# Replacements in a nanobody against a YcgL domain-containing protein

Target, a YcgL domain-containing protein: MQREEIKTKQAQGASFDTHIIANPANPREWIVLLKKGAGTSFFLVDQQEQVESFADLNGLIEELRLLGIKGAEIHL

Starting nanobody, numbered sequentially along its chain: QLQLVESGGGLVQAGGSMRLSCAASRNVDIYIVGWHRQAPGKQRELVAKILLSLTYYADSVKGRFTISRDNTKNTVYLQMNSLKVEDTAVYYCAATDVTSLEEYWGQGTQVTVSS

Computed backbone of the complex, before any changes:
Amino acid sequence: MQREEIKTKQAQGASFDTHIIANPANPREWIVLLKKGAGTSFFLVDQQEQVESFADLNGLIEELRLLGIKGAEIHL
Amino acid sequence: QLQLVESGGGLVQAGGSMRLSCAASRNVDIYIVGWHRQAPGKQRELVAKILLSLTYYADSVKGRFTISRDNTKNTVYLQMNSLKVEDTAVYYCAATDVTSLEEYWGQGTQVTVSS
Repeated sequence: MQREEIKTKQAQGASFDTHIIANPANPREWIVLLKKGAGTSFFLVDQQEQVESFADLNGLIEELRLLGIKGAEIHL
Repeated sequence: QLQLVESGGGLVQAGGSMRLSCAASRNVDIYIVGWHRQAPGKQRELVAKILLSLTYYADSVKGRFTISRDNTKNTVYLQMNSLKVEDTAVYYCAATDVTSLEEYWGQGTQVTVSS
């Protein structure tokens, strides 16, 4: 799911269960999983539909705040 | 629940190539899917893993093995090139749910590399 779709759905009242997990390709980086309801899950992707990976956890948190995400679970 | 079936193993000469397949019983987009191997008398070791387009390889196989997936077939592949006798092992497919950490394992497929 791209940032603009997340923003649009948040503005429409959607609520996501947000998970921050280690990037399996580079464990010092982080990726974001969004769960909506019992069966629908999406990774945060860039404009090329590639999974976006973050080296800076503080920067990731600010991006989530800009998207309107209110909370997240971190899986170490 | 999630079932994994490996195929494609067998006998190959050193320097040869082989492709393993891991067919999943359902979509695995939210699973870390990996290939592990166990040689006789050794511990099982991670070979490669994939989550969507994100890939990881053990140092011993970098540049020789490629993990990939086909979303339309719920299948993960391990392309093994430049095979060595030390690559001889039983190869297992495994999937880990990224949030619950629940693991699912296949039955294994034998790969034998002869000199």

All structures and outcomes here are computed predictions, and none comes from an assay.

## Variant 1

Binder Asp29 grazes target Phe43, Lys49 rests on target Pro24, and Leu52 lies against target Phe43 and Val51. Should D29W with K49M and L52W be considered a downgrade from the starting design, the first incumbent?

Prediction: Yes, a large downgrade. No reliable binding arrangement emerges. Two bulky tryptophans may crowd target Phe43, but no single replacement can be blamed.

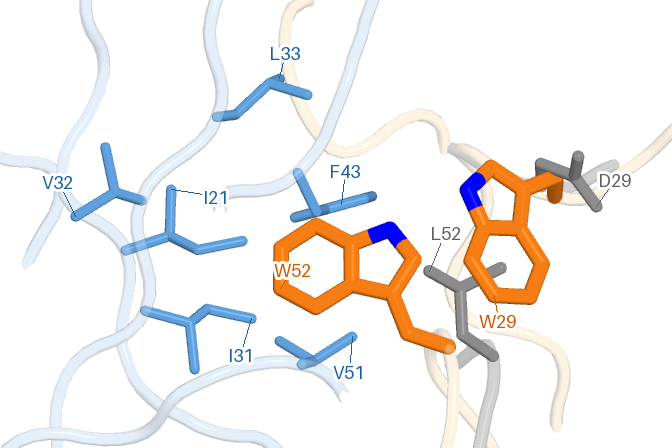
L52W and D29W laid onto the earlier pose near target Phe43 and Val51, with old side chains gray, new ones orange and target residues blue. These views use one predicted model apiece and draw its polar contacts as dashes; a bond that most other predictions lack is treated as absent in the text.

## Variant 2

Binder Leu54, in CDR2, nestles among target Asn23, Pro24, Ile31 and Val51. In CDR3, Thr99 touches target His19 and hydrogen-bonds to target Lys35. Is L54I with T99Q affinity-enhancing, affinity-reducing or neutral?

Prediction: Affinity-reducing. The binder's placement becomes uncertain. Isoleucine branches nearer the backbone than leucine and may fit less well, though glutamine could also be responsible.

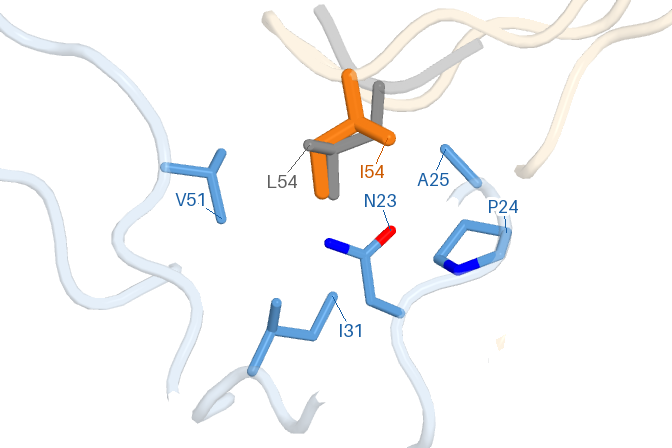
L54I among target Asn23, Pro24, Ile31 and Val51.

## Variant 3

Binder Ile32, in CDR1, contacts target Pro24, and Val98, in CDR3, contacts target Ile21. Do I32M and V98M disrupt association?

Prediction: No, association is essentially unaffected, and the incumbent stays. Both methionines keep the old partners, suggesting tolerance for flexible nonpolar chains. Gains elsewhere, including binder Ile30 against target Phe43, may offset losses such as the hydrogen bond to target Lys35.

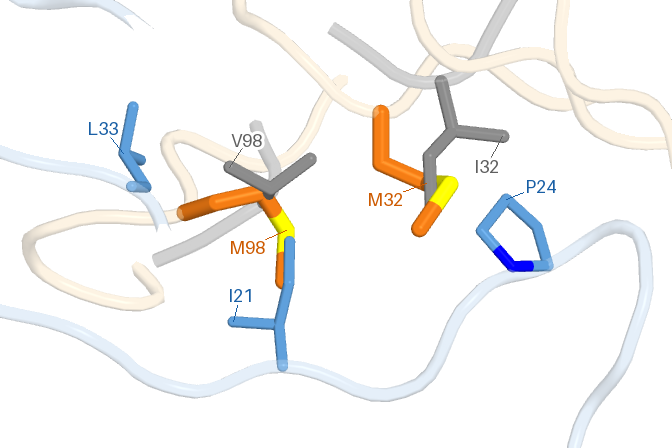
V98M and I32M with target Ile21, Pro24 and Leu33.

## Variant 4

L54A shortens the binder leucine touching target Asn23, Pro24, Ile31 and Val51. What is the verdict?

Prediction: Unfavourable, with much weaker binding expected. The binder finds no dependable position. Alanine's methyl group probably cannot fill the largely nonpolar space that leucine occupies.

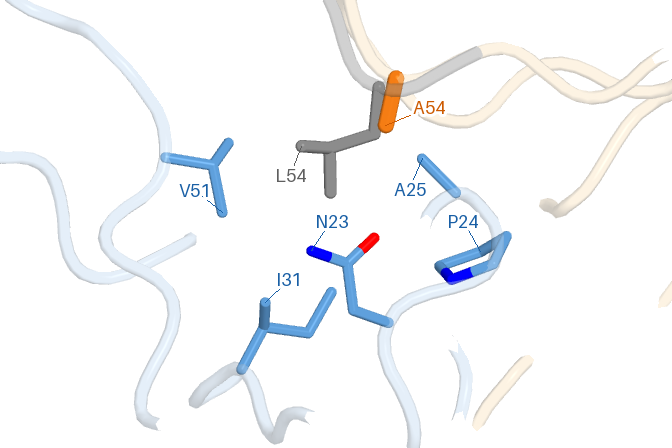
L54A facing target Asn23, Pro24, Ile31 and Val51.

## Variant 5

Binder Leu51, in CDR2, bridges target Pro24 and Phe43. Should L51N count as a downgrade from the incumbent?

Prediction: Yes, a severe one. The complex is no longer well defined. Asparagine is close to leucine in size but polar, so these two target rings probably need a hydrophobic partner.

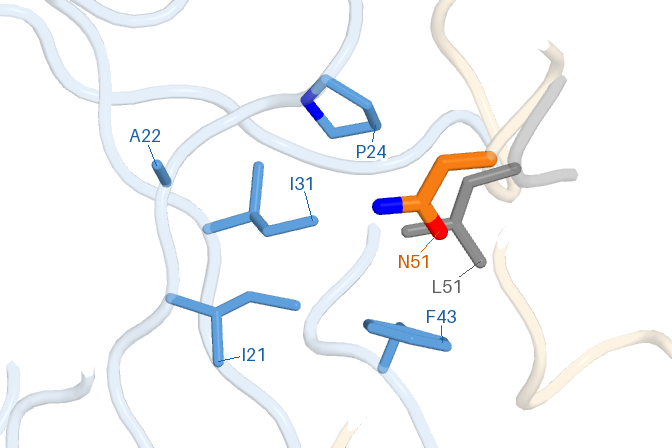
L51N laid onto the earlier pose near target Pro24 and Phe43.

## Variant 6

Binder Asp29 skims target Phe43, while Leu54 covers the patch around target Ile31 and Val51. Does D29F with L54N classify as affinity-enhancing, affinity-reducing or neutral?

Prediction: Strongly affinity-reducing. No new contacts can be trusted. Burying an amide in leucine's place is plausibly costly, although phenylalanine's effect cannot be separated.

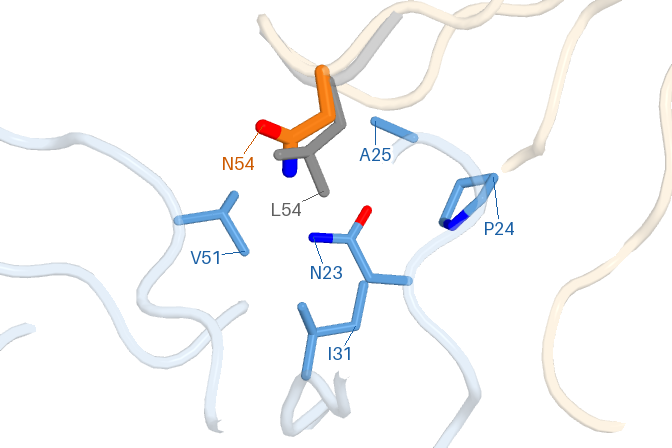
L54N near target Pro24, Ile31 and Val51.

## Variant 7

Binder Ile32 and Leu54 share target Pro24, and Val98 meets target Ile21. Do I32V, L54Y and V98I disrupt association?

Prediction: Yes, association is badly disrupted. No convincing binding mode remains. Tyrosine may be too large for leucine's space, but the other replacements could contribute.

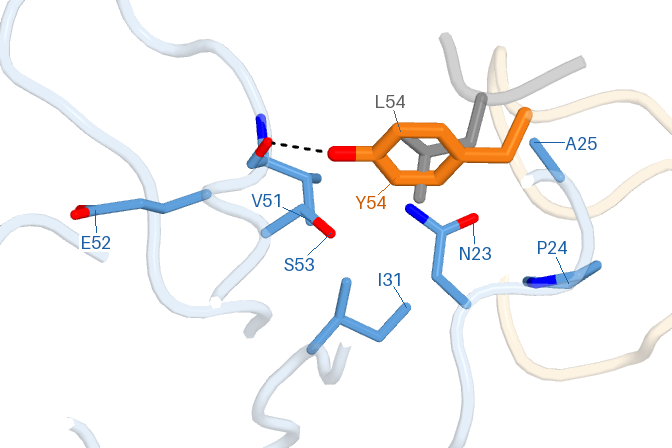
L54Y with target Asn23, Pro24, Ile31 and Val51.

## Variant 8

Binder Ser53, in CDR2, hydrogen-bonds to target Gln50. What is the verdict on S53Q?

Prediction: Favourable, as modelled binding improves, and this becomes the incumbent. Gln53 lies along target Gln50 and Val51 and hydrogen-bonds to the latter's backbone. Binder Ile30 also gains contact with target Ser41 and Phe43. Glutamine's length probably lets it pack while its amide reaches the main chain.

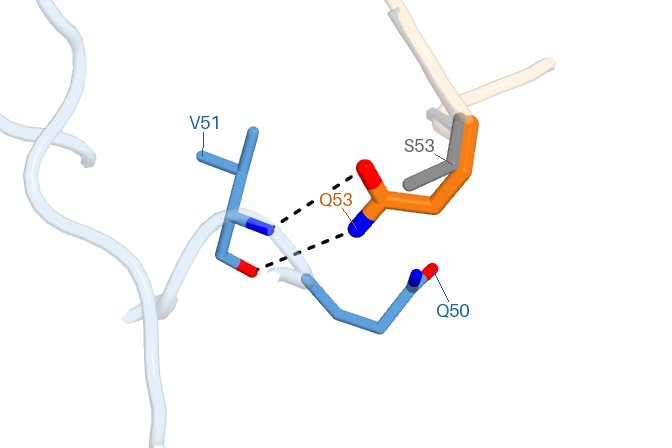
S53Q beside target Gln50 and Val51.

## Variant 9

Binder Tyr56, in CDR2, brushes target Pro24 and Ala25, and Val98 sits on target Ile21. Is Y56I with V98W a downgrade?

Prediction: Yes, a major downgrade. The binder cannot be placed reliably. Tryptophan's rigid rings may not fit where methionine does, though losing the tyrosine could also matter.

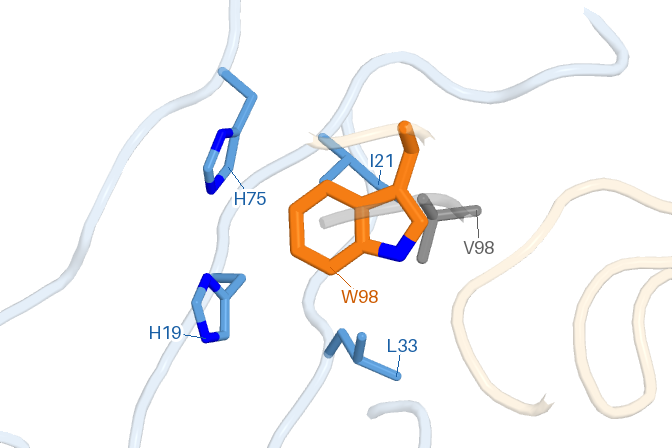
V98W near target His19, Ile21, Leu33 and His75.

## Variant 10

D29N removes a charge from a CDR1 residue at the fringe of target Phe43. Is it affinity-enhancing, affinity-reducing or neutral?

Prediction: Neutral, and it is not carried forward. Asn29 makes the same marginal contact, suggesting that the charge matters little here.

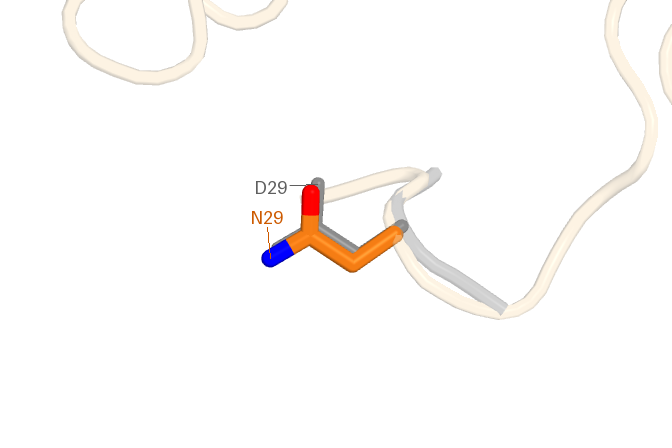
D29N, with no target residue close enough to draw.

## Variant 11

In the incumbent, Leu54 contacts target Pro24, Ile31 and Val51, while Thr55 just reaches target Ala25. Do L54V and T55F disrupt association?

Prediction: Yes, association is greatly disrupted. The bound geometry is unresolved. Valine may be too short, consistent with the alanine result, but phenylalanine's bulk is another possible cause.

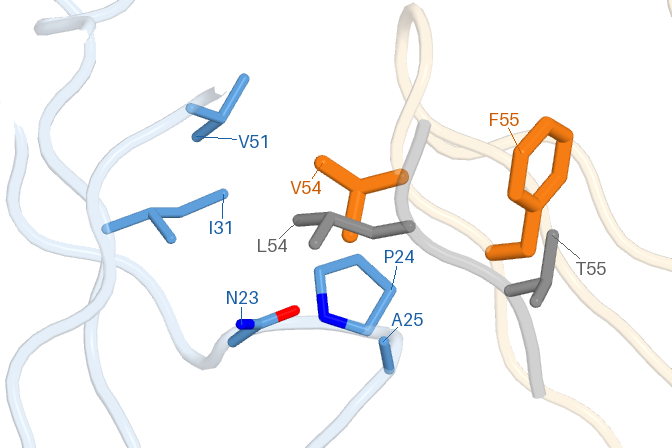
L54V and T55F with target Pro24, Ala25, Ile31 and Val51.

## Variant 12

Binder Leu52 touches target Phe43 and Val51. Binder Thr99 contacts target His19, Lys35 and His75, hydrogen-bonding to Lys35 and, through its own backbone, to His75. What is the verdict on L52Q with T99I?

Prediction: Very favourable, with far stronger computed binding, and both replacements enter the incumbent. Gln52 keeps leucine's partners. Ile99 gives up the hydrogen bonds and fits against target His19, Leu33 and His75. Nonpolar packing on these strands may be worth more than the lost bonds, although neither replacement is tested alone.

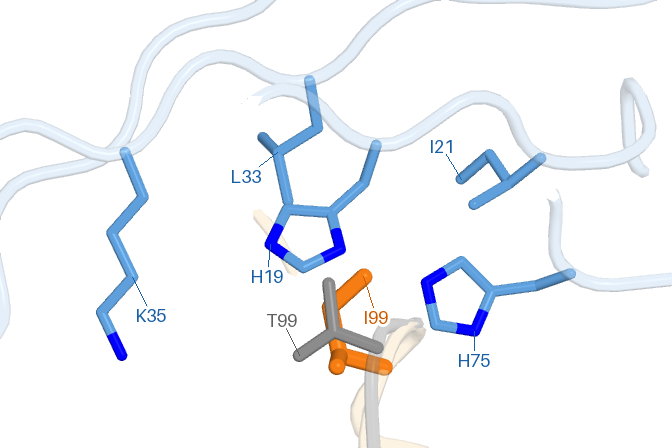
T99I among target His19, Leu33, Lys35 and His75.

## Variant 13

Binder Gln53 leans on target Gln50 and Val51 and bonds to the latter's backbone. Should Q53V be considered a downgrade?

Prediction: Yes, a steep downgrade. Val53 retains only a glancing contact with target Gln50. Its short side chain cannot hydrogen-bond, which supports the idea that reach and polarity both help here.

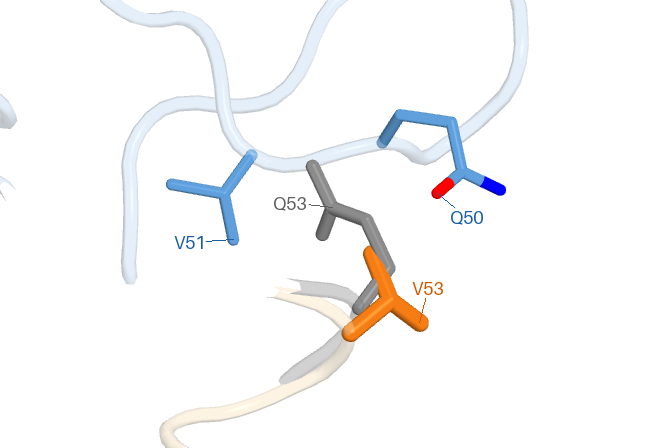
Q53V beside target Gln50 and Val51.

## Variant 14

Binder Ile32 rests on target Pro24, Thr55 grazes target Ala25, and Leu101, in CDR3, has no lasting target contact. Are I32T, T55K and L101R together affinity-enhancing, affinity-reducing or neutral?

Prediction: Neutral, so the incumbent stands. Arg101 hydrogen-bonds to the backbone of target Leu76, Thr32 nearly loses target Pro24, and Lys55 stays peripheral. The new bond and the lost packing may cancel.

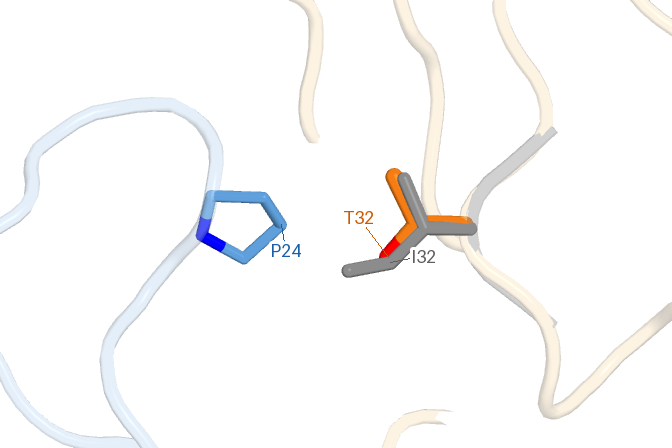
I32T next to target Pro24.

## Variant 15

Binder Leu51 spans target Pro24 and Phe43, Tyr56 skirts target Pro24 and Ala25, and Val98 touches target Ile21. Do L51E, Y56F and V98I disrupt association?

Prediction: Yes, association is severely disrupted. No credible docking results. Burying glutamate's charge between nonpolar rings is the likeliest cause, echoing L51N, though the two milder replacements may share the blame.

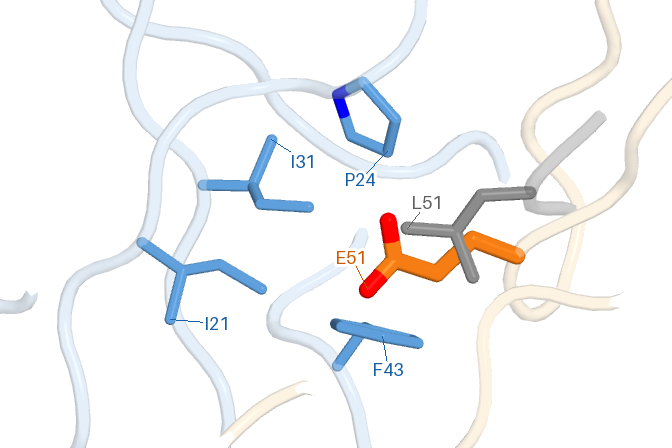
L51E near target Ile21, Pro24, Ile31 and Phe43.

## Variant 16

Binder Ile99 lies against target His19, Leu33 and His75. What is the verdict on I99H?

Prediction: Unfavourable, with far weaker modelled binding. His99 hydrogen-bonds to target His19 and touches target Lys35, but loses target Leu33 and His75. A polar bond seems a poor substitute for isoleucine's packing.

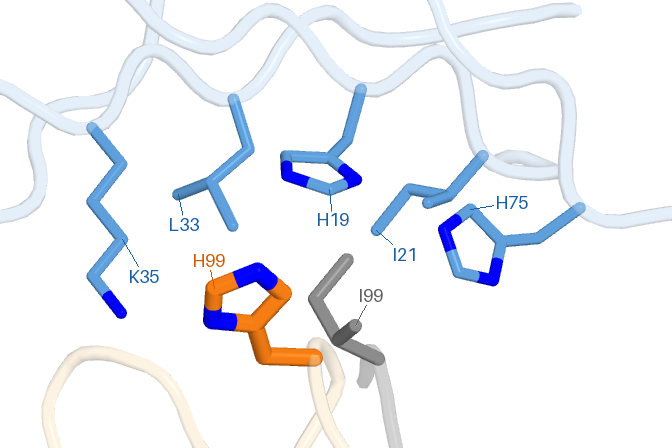
I99H among target His19, Leu33, Lys35 and His75.

## Variant 17

Binder Thr55 lightly touches target Ala25, while Asp97 and Leu101, in CDR3, make no consistent target contact. Should T55K with D97E and L101R be considered a downgrade?

Prediction: No, an upgrade, and it becomes the incumbent. Arg101 again bonds to the backbone of target Leu76, Lys55 remains marginal, Glu97 finds no steady partner, and binder Ile30 loses target Ser41. Arginine's bond may pay off now that Ile32 is kept, though D97E could help in a way the contacts do not explain.

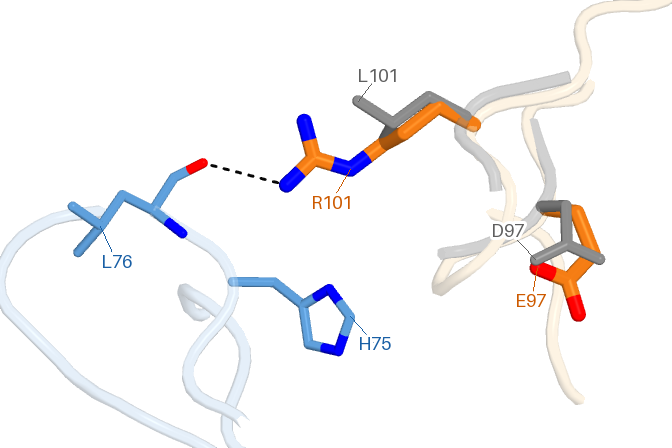
L101R and D97E with target His75 and Leu76.

## What the target wants

Variant 17 is the best design overall. It carries L52Q, S53Q, T55K, D97E, T99I and L101R, and is predicted to bind far better than the start, through a well-defined interface.

Final sequence: QLQLVESGGGLVQAGGSMRLSCAASRNVDIYIVGWHRQAPGKQRELVAKILQQLKYYADSVKGRFTISRDNTKNTVYLQMNSLKVEDTAVYYCAATEVISREEYWGQGTQVTVSS

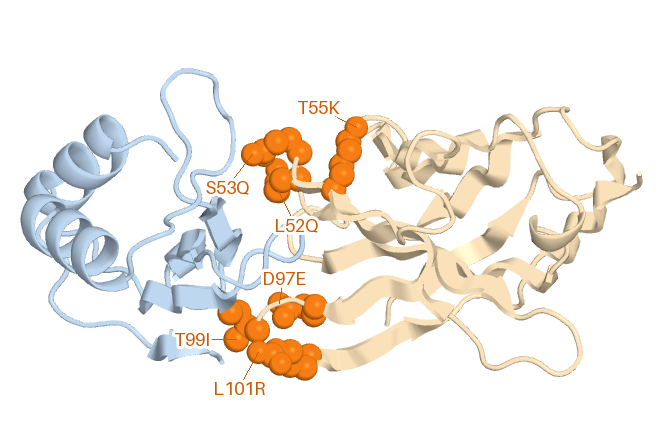
The whole final complex, with the target pale blue, the binder pale orange and side chains that differ from the start as orange spheres.

The predictions favor a hydrophobic centre in CDR2, with Leu51 against target Pro24 and Phe43, and Leu54 against target Asn23, Ile31 and Val51. Every variant that replaces either leucine fares worse, though only L51N and L54A are tested alone. Binder Ile30 and Gln52 help cover target Phe43, while binder Ile32 and Lys49 flank target Pro24.

On the target's strands, they favor aliphatic CDR3 side chains: Val98 on target Ile21, and Ile99 on target His19, Leu33 and His75. Long polar side chains appear useful where they reach target backbone, as Gln53 does at Val51 and, with less certain benefit, Arg101 does at Leu76.

The predictions argue against polarity at binder position 51, a different size or shape at 54, valine at 53 and histidine at 99. Added aromatic bulk at 29, 52, 55 or 98 is also suspect, although that evidence comes only from combined replacements.